# Side-chain changes in a nanobody directed at bacterial threonine ammonia-lyase

A protein surface that mixes hydrophobic and charged groups poses a chemical problem: a binder must cover the nonpolar patches while compensating any polar groups it removes from water. The largely helical site examined here, on a bacterial threonine ammonia-lyase, was such a surface. All structures and outcomes were computed predictions, and none was checked by measurement.

Target sequence: MMTATQTVSIKDVQEASHLIHEVGRVTQLIQSMFLSRTVTHGDVYLKLENMQLTGSFKFRGAYNKIRHLSDAEKARGVITASAGNHAQGVALTAHLLDIDATVVMPKTAPLAKQQATSGYGAKVVLAGDTFDESRAFMEQKAKEDGLTIVDPYNDPLVIAGQGSIGLEILDQLWDVDTVIVPVGGGGLITGIATVLKLF

Starting nanobody (VHH): EVQLVESGGGLVQPGGSLRLSCAASGFFIEVFNMYWVRQAPGKGLEWVSEIRLLGGTTKYPDSVKGRFTISRDNAKNTLYLQMNSLRPEDTAVYYCAKSGPGRRSREIDYRGQGTLVTVSS

A model of the two together, with the target as the first chain:
């Protein structure tokens, strides 16, 4: 059976923004004097997501997803496979909401990455020699224990959370004409584009 | 392993000042509510300051308001208590404490061993 891909709407992003602002930071949009001097006909601004909780925008998506879970889902807990920014976003969110979080990493994950995640209170489980093996372990454990998987890229609620950046940019610089967005797994640019296409 | 290690206590004359430190390990202090509490001889625990997780809103009882300042350095994972205009009734063992999980948690989850502050002529 094939499922239709759910698209993220501006309403979804607006709801995400409301929830995220319960605890998250509205990061600064600051003018870069250095970069602005290198541009012939414009001003360059930086949206400082490095100042967001956990040090990245990934907190936004994790928070929006987990905040939307049912009481039963929250009681059973959440799981993800990640050794990076998404893991930290999930760990902090679960901590703030007093939800059990399991983060699965490859056996080779650097100790610093393990400690950054466990410092927020999540249970770090080392499994598999590769990320794909860690994800497979995560999927089996989620099925066995009834845990909710928090996906870093393809979940519409995660994408909507990342898109809350777009609303902040428009509020901070209403006449912006160009937004340069790094393309990783595509969630950030998808979320931001949802907002900017309507305005 | 969670640890809270207080330091900076000692003997001081009335009107004097002390700065207490609390080195934390095993968790990030930024994401917990952090407290200073004290226990005077023969008395129960008294809550003397709070710094809330993330935004860092501070709170004090009237007994110390204006004289004590809680602060933290998240990069060093260290909590501080600046105590000014000390009085003999401030004599106590001072403890650094952290909340349990959850942004609304008010219960003390863990408390250090304490540092003695004596205010006497």
């Amino acid at each position: 059976m094939m499922t239709a891909t759910q698209t993220v709407s501006i309403k979804d992003v607006q709801e995400a923004s409301h929830l995220i602002h319960e605890v998250g930071r509205v990061t600064q949009l600051i003018q870069s004097m250095f970069l602005s001097r290198t541009v012939t006909h414009g001003d360059v601004y930086l949206k400082l997501e490095n100042m967001q909780l956990t040090g990245s925008f990934k907190f936004r998506g994790a928070y929006n997803k987990i905040r939307h879970l049912s009481d039963a889902e929250k009681a059973r807990g959440v799981i993800t496979a990640s050794a990076g920014n998404h893991a930290q976003g999930v760990a902090l969110t679960a901590h703030l909401l007093d939800i059990d979080a399991t983060v699965v990493m490859p056996k080779t994950a650097p100790l610093a990455k393990q400690q950054a995640t466990s410092g927020y209170g999540a249970k770090v489980v080392l499994a598999g020699d590769t990320f794909d093996e860690s994800r497979a372990f995560m999927e089996q454990k989620a099925k066995e224990d009834g845990l909710t998987i928090v996906d870093p890229y393809n979940d519409p609620l995660v994408i909507a959370g990342q898109g809350s950046i777009g609303l902040e940019i428009l509020d901070q610089l209403w006449d912006v004409d160009t937004v340069i967005v790094p393309v990783g797994g595509g969630g950030l640019i998808t979320g931001i584009a949802t907002v900017l296409k309507l305005f | 392993e969670v640890q809270l290690v207080e330091s900076g206590g000692g003997l001081v004359q009335p009107g004097g000042s002390l700065r207490l430190s609390c080195a934390a390990s095993g968790f990030f202090i930024e994401v917990f509510n952090m407290y200073w509490v004290r226990q005077a001889p023969g008395k129960g625990l008294e809550w003397v300051s709070e710094i809330r997780l993330l935004g860092g809103t501070t709170k004090y009882p009237d007994s110390v308001k204006g004289r004590f300042t809680i602060s933290r350095d998240n990069a060093k994972n260290t909590l501080y208590l600046q105590m000014n205009s000390l009085r003999p009734e401030d004599t106590a063992v001072y403890y650094c404490a952290k909340s349990g999980p959850g942004r609304r948690s008010r219960e003390i989850d863990y408390r250090g061993q304490g540092t003695l502050v004596t205010v006497s002529s």

Numbering is sequential along each chain and follows no antibody scheme. In the starting model, the binder's CDR1 loop placed Phe28, Val31 and Phe32 against target helices around His95 and Tyr120. CDR2 contributed Leu54, while CDR3 contributed Pro101, Gly102 and Arg103, the last forming a salt bridge with target Glu22. Each round was built on and compared with the current lead, initially this design.

## 1. E30Y and L54W

With E30Y in CDR1 and L54W in CDR2, the design ranked far lower. Binder Glu30 had formed a salt bridge with target Arg25, and binder Leu54 had rested against target Leu53 and Leu96. The variant could not be placed reliably, so lost charge pairing and crowding by tryptophan remained only possible explanations.

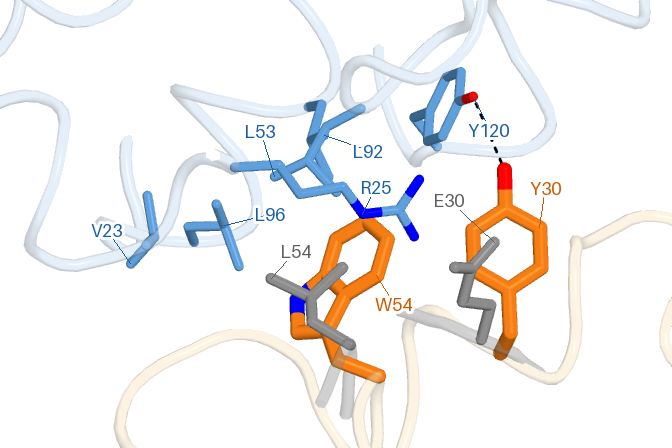
L54W and E30Y are shown near target Arg25, Leu53 and Leu96, with old side chains gray, new ones orange and target residues blue. Only one of the repeated predictions is pictured each time, with dashes for its possible hydrogen bonds; a bond that most other predictions lack is treated as absent in the text.

## 2. L54V and G102L

Combining L54V with G102L in CDR3 was computed to be unfavorable, and no dependable binding geometry emerged. Valine may have been too short to reach the target leucines. Alternatively, adding a side chain at binder Gly102 may have disturbed its main-chain hydrogen bond with the backbone of target His95.

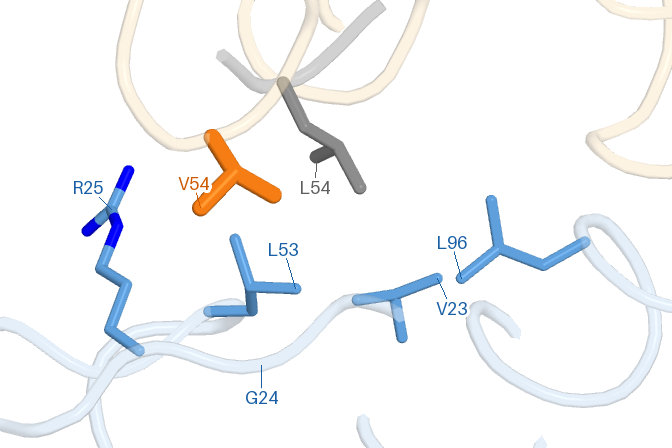
L54V is shown beside target Val23, Leu53 and Leu96.

## 3. F28Y and S105K

The modelled interface improved with F28Y in CDR1 and S105K in CDR3, and both were carried forward. Binder Ser105 had made no stable contact, whereas Lys105 lay against target His95, hydrogen-bonded to the backbones of His95 and Leu96, and formed a salt bridge with Asp98. A long, cationic side chain plausibly suited this helix end and its neighboring acid. Binder Tyr28 kept phenylalanine's packing against target Ala116, Gly119 and Tyr120 and added a main-chain hydrogen bond with Gly119.

The binder also shifted. Among other rearrangements, its Phe32 reached target Tyr120 and its Pro101 reached target Gly121, while its Leu54 left target Leu53. Neither change could be credited alone.

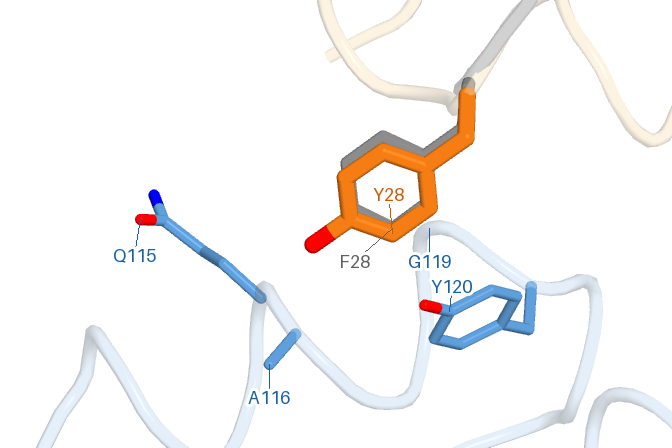
F28Y is shown with target Ala116, Gly119 and Tyr120.

## 4. V31F and G55S

The variant carrying V31F in CDR1 and G55S in CDR2 ranked higher and became the current lead. Like valine, binder Phe31 touched target Leu92 and Tyr120 and bonded through its backbone to His95, but its ring also reached target Leu53. The binder's own Leu53 lost its packing against target Leu96, and binder position 55 made no lasting contact before or after. Fuller hydrophobic coverage was a possible cause, although the changes were not separated.

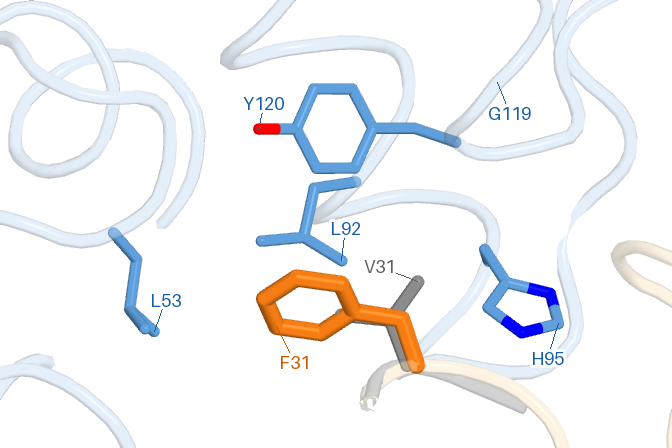
V31F is shown among target Leu53, Leu92, His95 and Tyr120.

## 5. F31T and G102Y

F31T together with G102Y was predicted to be very harmful. No trustworthy complex was obtained. The small, polar threonine probably served the hydrophobic patch beneath binder Phe31 poorly, and tyrosine may have obstructed the close approach that let the backbone of binder Gly102 bond to target His95.

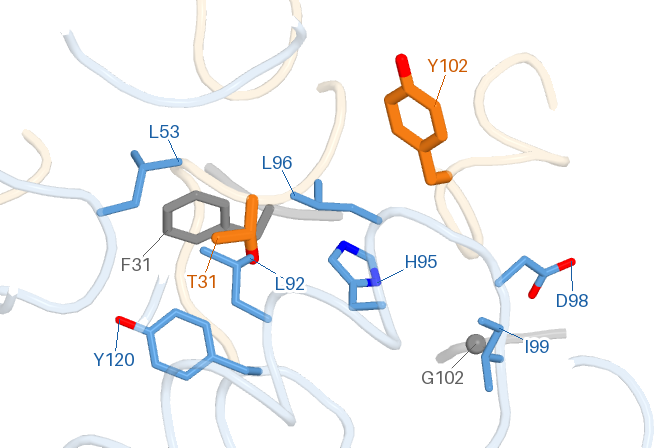
F31T and G102Y are shown with target Leu92, His95, Asp98 and Tyr120.

## 6. F32Q and R103N

Introducing F32Q in CDR1 and R103N in CDR3 gave a design that ranked far worse. In the current lead, binder Phe32 lay against target His95 and Tyr120, and binder Arg103 now engaged target Asp100 through packing, a salt bridge and a backbone hydrogen bond. The variant's position was uncertain, but neutral amides could supply neither an aromatic face nor a positive charge.

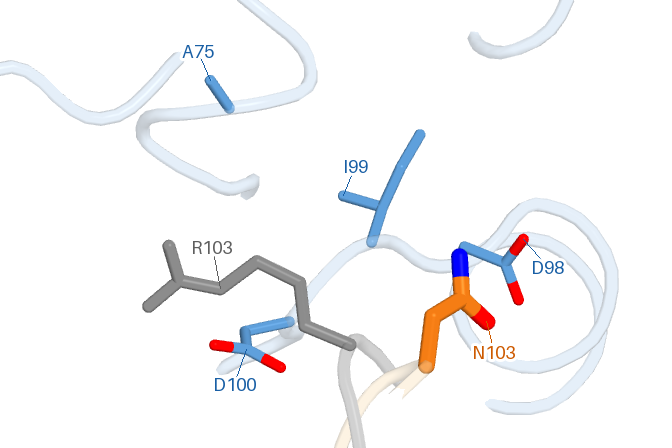
R103N is shown near target Ala75, Asp98 and Asp100, with the variant laid onto the earlier design's pose.

## 7. Y28F and R103G

Y28F paired with R103G was computed to be strongly unfavorable, leaving the binding mode unresolved. Phenylalanine at binder position 28 had packed against the same helix as tyrosine in the starting design. Suspicion therefore fell more on R103G, which removed the charge partner of target Asp100 and may have loosened CDR3.

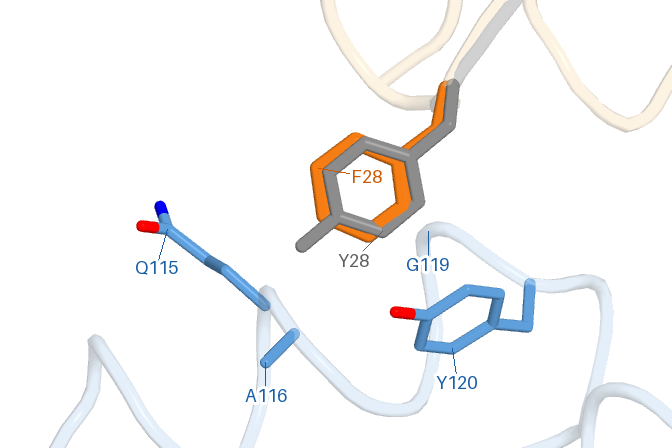
Y28F is shown beside target Ala116, Gly119 and Tyr120.

## 8. Y28W and G102T

With Y28W and G102T, the modelled interface deteriorated. Binder Trp28 retained tyrosine's contacts and added a hydrogen bond to the backbone of target Ala116. Binder Thr102 bonded to target Asp98, whereas glycine had bonded to His95. The binder's Arg103 transferred its packing and backbone bond from target Asp100 to Asp98, and its Pro101 left target Gly121. The new hydrogen bonds apparently did not compensate for this rearrangement of CDR3.

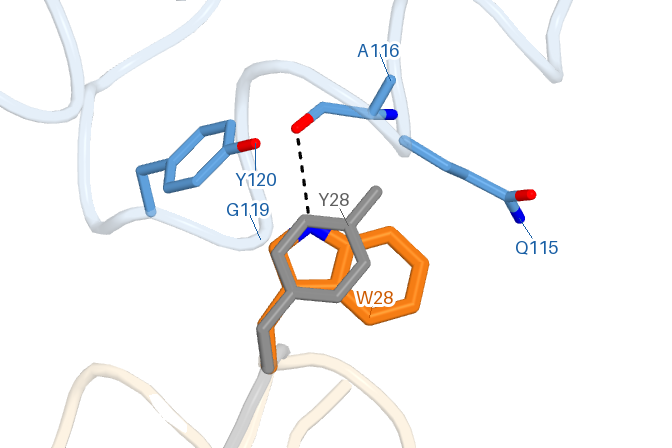
Y28W is shown with target Gln115, Ala116, Gly119 and Tyr120.

## 9. F32Q and K105A

The combination of F32Q and K105A ranked far lower and yielded no credible pose. Glutamine removed the ring that had met target His95 and Tyr120, while alanine could not reproduce lysine's bonds to the target backbone and Asp98. Either loss could have been responsible.

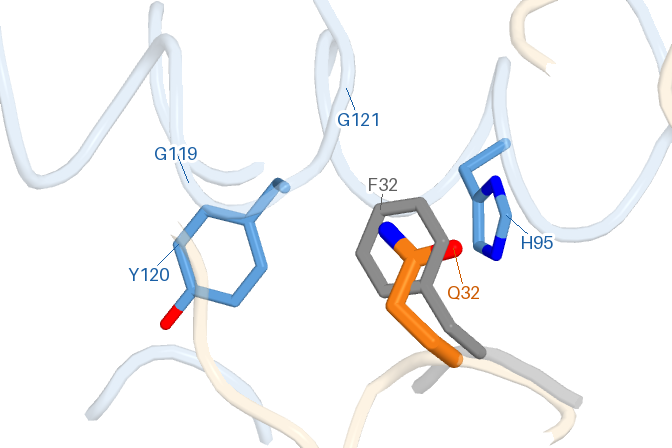
F32Q is shown near target His95, Tyr120 and Gly121.

## 10. F31V and R106H

F31V with R106H in CDR3 was predicted to be harmless but ranked about level, so the current lead was kept. Binder Val31 gave up target Leu53 while retaining Leu92, Tyr120 and the bond to His95. At binder position 106, a salt bridge with target Asp98 became a hydrogen bond, and binder Lys105 lost its bond to the target His95 backbone. The extra reach of Phe31 thus appeared dispensable, which cautioned against crediting it alone for round 4.

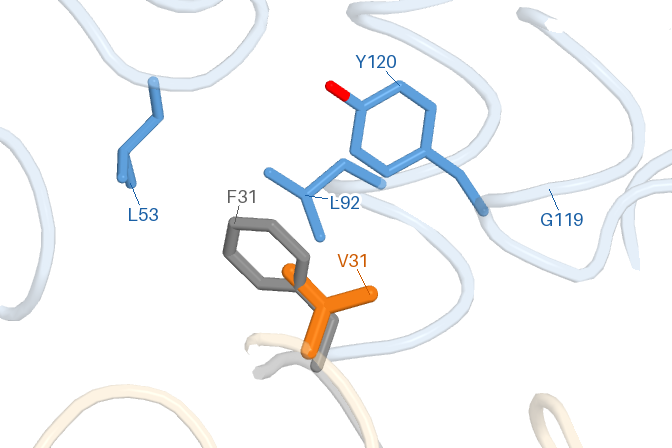
F31V is shown among target Leu53, Leu92 and Tyr120.

## 11. Y28R and P101L

The modelled interface deteriorated sharply with Y28R and P101L, and no new contacts could be assigned. Flexible, charged arginine was probably a poor substitute for a ring lying over target Ala116 and Gly119. Leucine may also have been too large where binder Pro101 had met target Gly121.

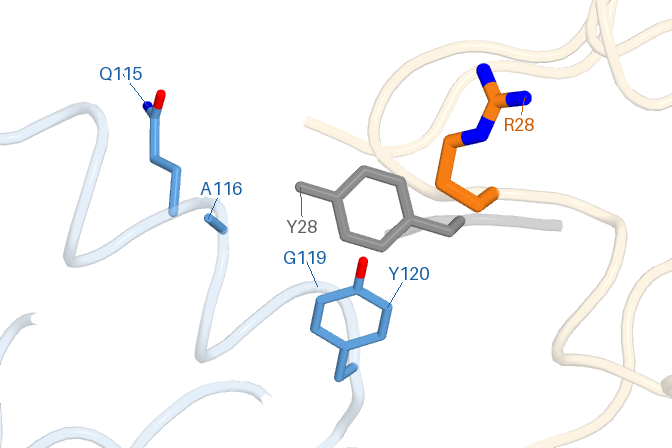
Y28R is shown beside target Ala116, Gly119 and Tyr120.

## 12. F32Y and R103Y

The design bearing F32Y and R103Y ranked worse. Binder Tyr32 kept target His95 but lost Tyr120. Binder Tyr103 abandoned target Asp100 for Glu22, Val23, Leu96 and Leu97, hydrogen-bonding to Glu22 and the Leu96 backbone. As the pose shifted, binder Tyr28 lost its bond with target Gly119, and binder Phe31 left target Leu53. Local gains seemed to have come at the expense of CDR1.

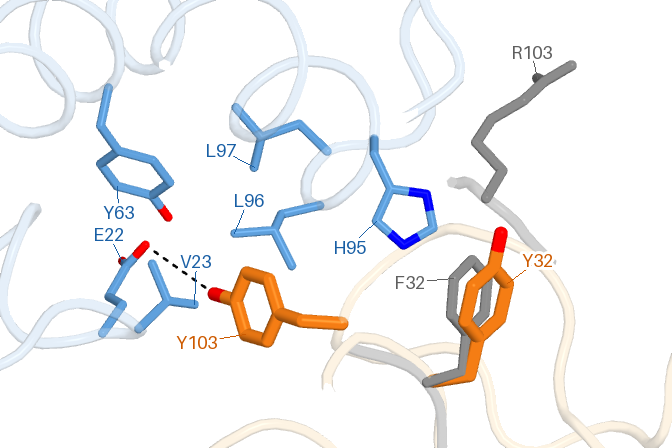
R103Y and F32Y are shown with target Glu22, Val23, His95 and Leu96, with the old binder laid onto the new pose.

## 13. L53D and P101A

L53D in CDR2 combined with P101A in CDR3 was predicted to be helpful, and the pair entered the current lead. Binder residue 53 only grazed target His95 and Leu96, whether leucine or aspartate, and binder Ala101 met target Gly121 as proline had. These contacts did not explain the gain.

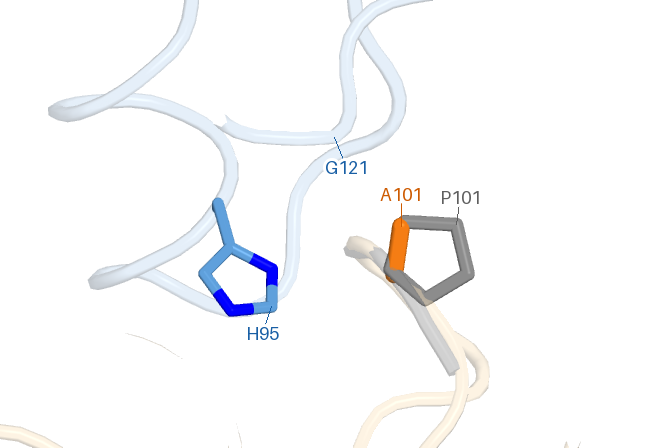
P101A is shown with target His95 and Gly121.

## 14. E30W and R103N

After E30W and R103N, the design ranked far lower and had no well-defined placement. Binder Glu30 had by now only brushed target Arg25, whereas binder Arg103 had held target Asp100 and hydrogen-bonded to the Ala75 backbone. Loss of arginine's reach and charge was the likelier cause, although crowding by tryptophan was not excluded.

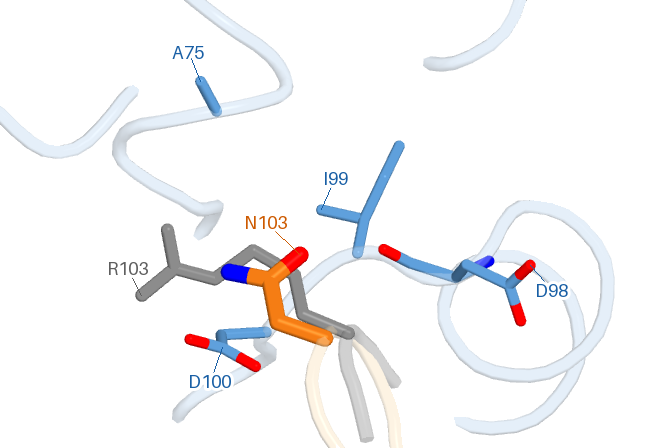
R103N is shown near target Ala75, Ile99 and Asp100.

## 15. F32K and R103K

F32K and R103K were together computed to be highly unfavorable, with no reliable model of the complex. Lysine preserved the charge at binder position 103 but lacked the branched guanidinium group that may have helped span target Ala75 and Asp100. Exchanging the binder's Phe32 ring for a charge could equally have explained the result.

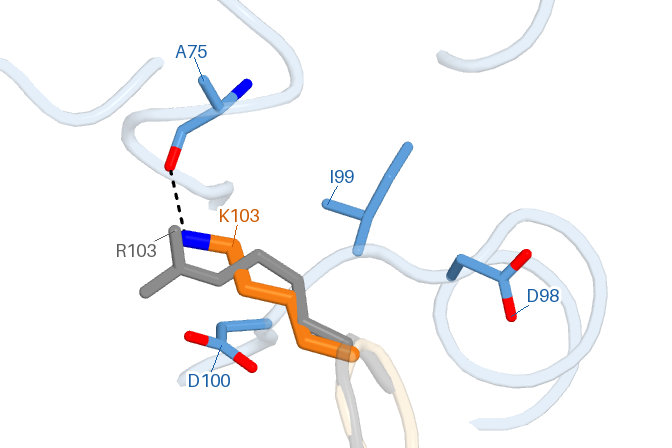
R103K is shown beside target Ala75, Asp98 and Asp100.

## 16. F32K and R103G

Pairing F32K with R103G produced a variant that ranked far worse, and its orientation on the target was undetermined. It presumably suffered from losing both the aromatic packing against target His95 and Tyr120 and the salt bridge to Asp100.

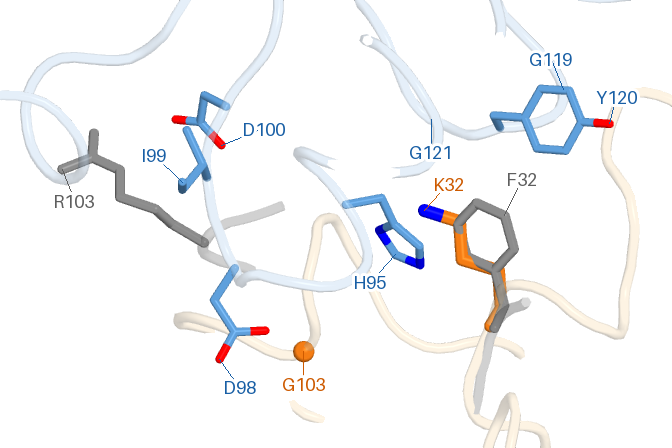
F32K and R103G are shown with target His95, Asp100 and Tyr120, with the variant laid onto the earlier design's pose.

## The resulting design and the site's preferences

The best design came from round 13 and carried F28Y, V31F, L53D, G55S, P101A and S105K. It ranked far higher than the start, and its interface was predicted with moderate confidence.

Final sequence: EVQLVESGGGLVQPGGSLRLSCAASGFYIEFFNMYWVRQAPGKGLEWVSEIRDLSGTTKYPDSVKGRFTISRDNAKNTLYLQMNSLRPEDTAVYYCAKSGAGRRKREIDYRGQGTLVTVSS

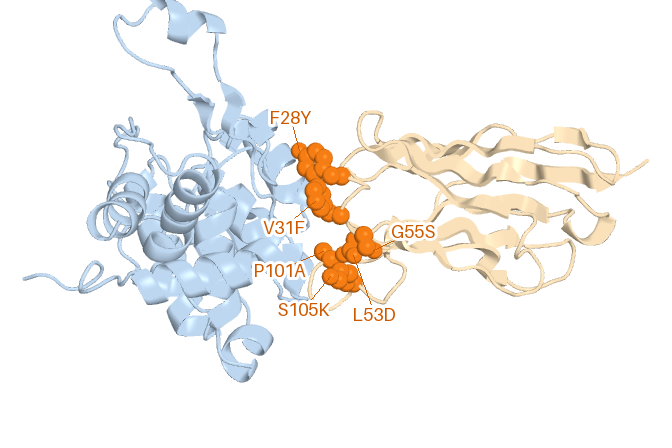
The final complex is shown with the target pale blue, the binder pale orange and side chains that differ from the start as orange spheres.

Because changes came in pairs, preferences at single positions remained inferences. Over the target helices, the predictions favored aromatic and hydrophobic binder residues: Tyr28 against target Ala116, Gly119 and Tyr120, phenylalanine or valine at position 31 against target Leu92, Phe32 against target His95 and Tyr120, and Leu54 against target Val23 and Leu96. At the target's acidic loop, they favored long, cationic CDR3 side chains, with Arg103 facing target Asp100 and Lys105 facing target Asp98. These followed compact binder residues, alanine at 101 and glycine at 102, while position 106 appeared to tolerate histidine.

The predictions disfavored designs that replaced CDR1 rings at positions 28, 31 or 32 with polar or charged groups, enlarged positions 101 or 102, placed large rings at position 30, or gave up Leu54, Arg103 or Lys105. They also disfavored variants whose new contacts came with CDR3 drawing away from target Asp100 and Gly121.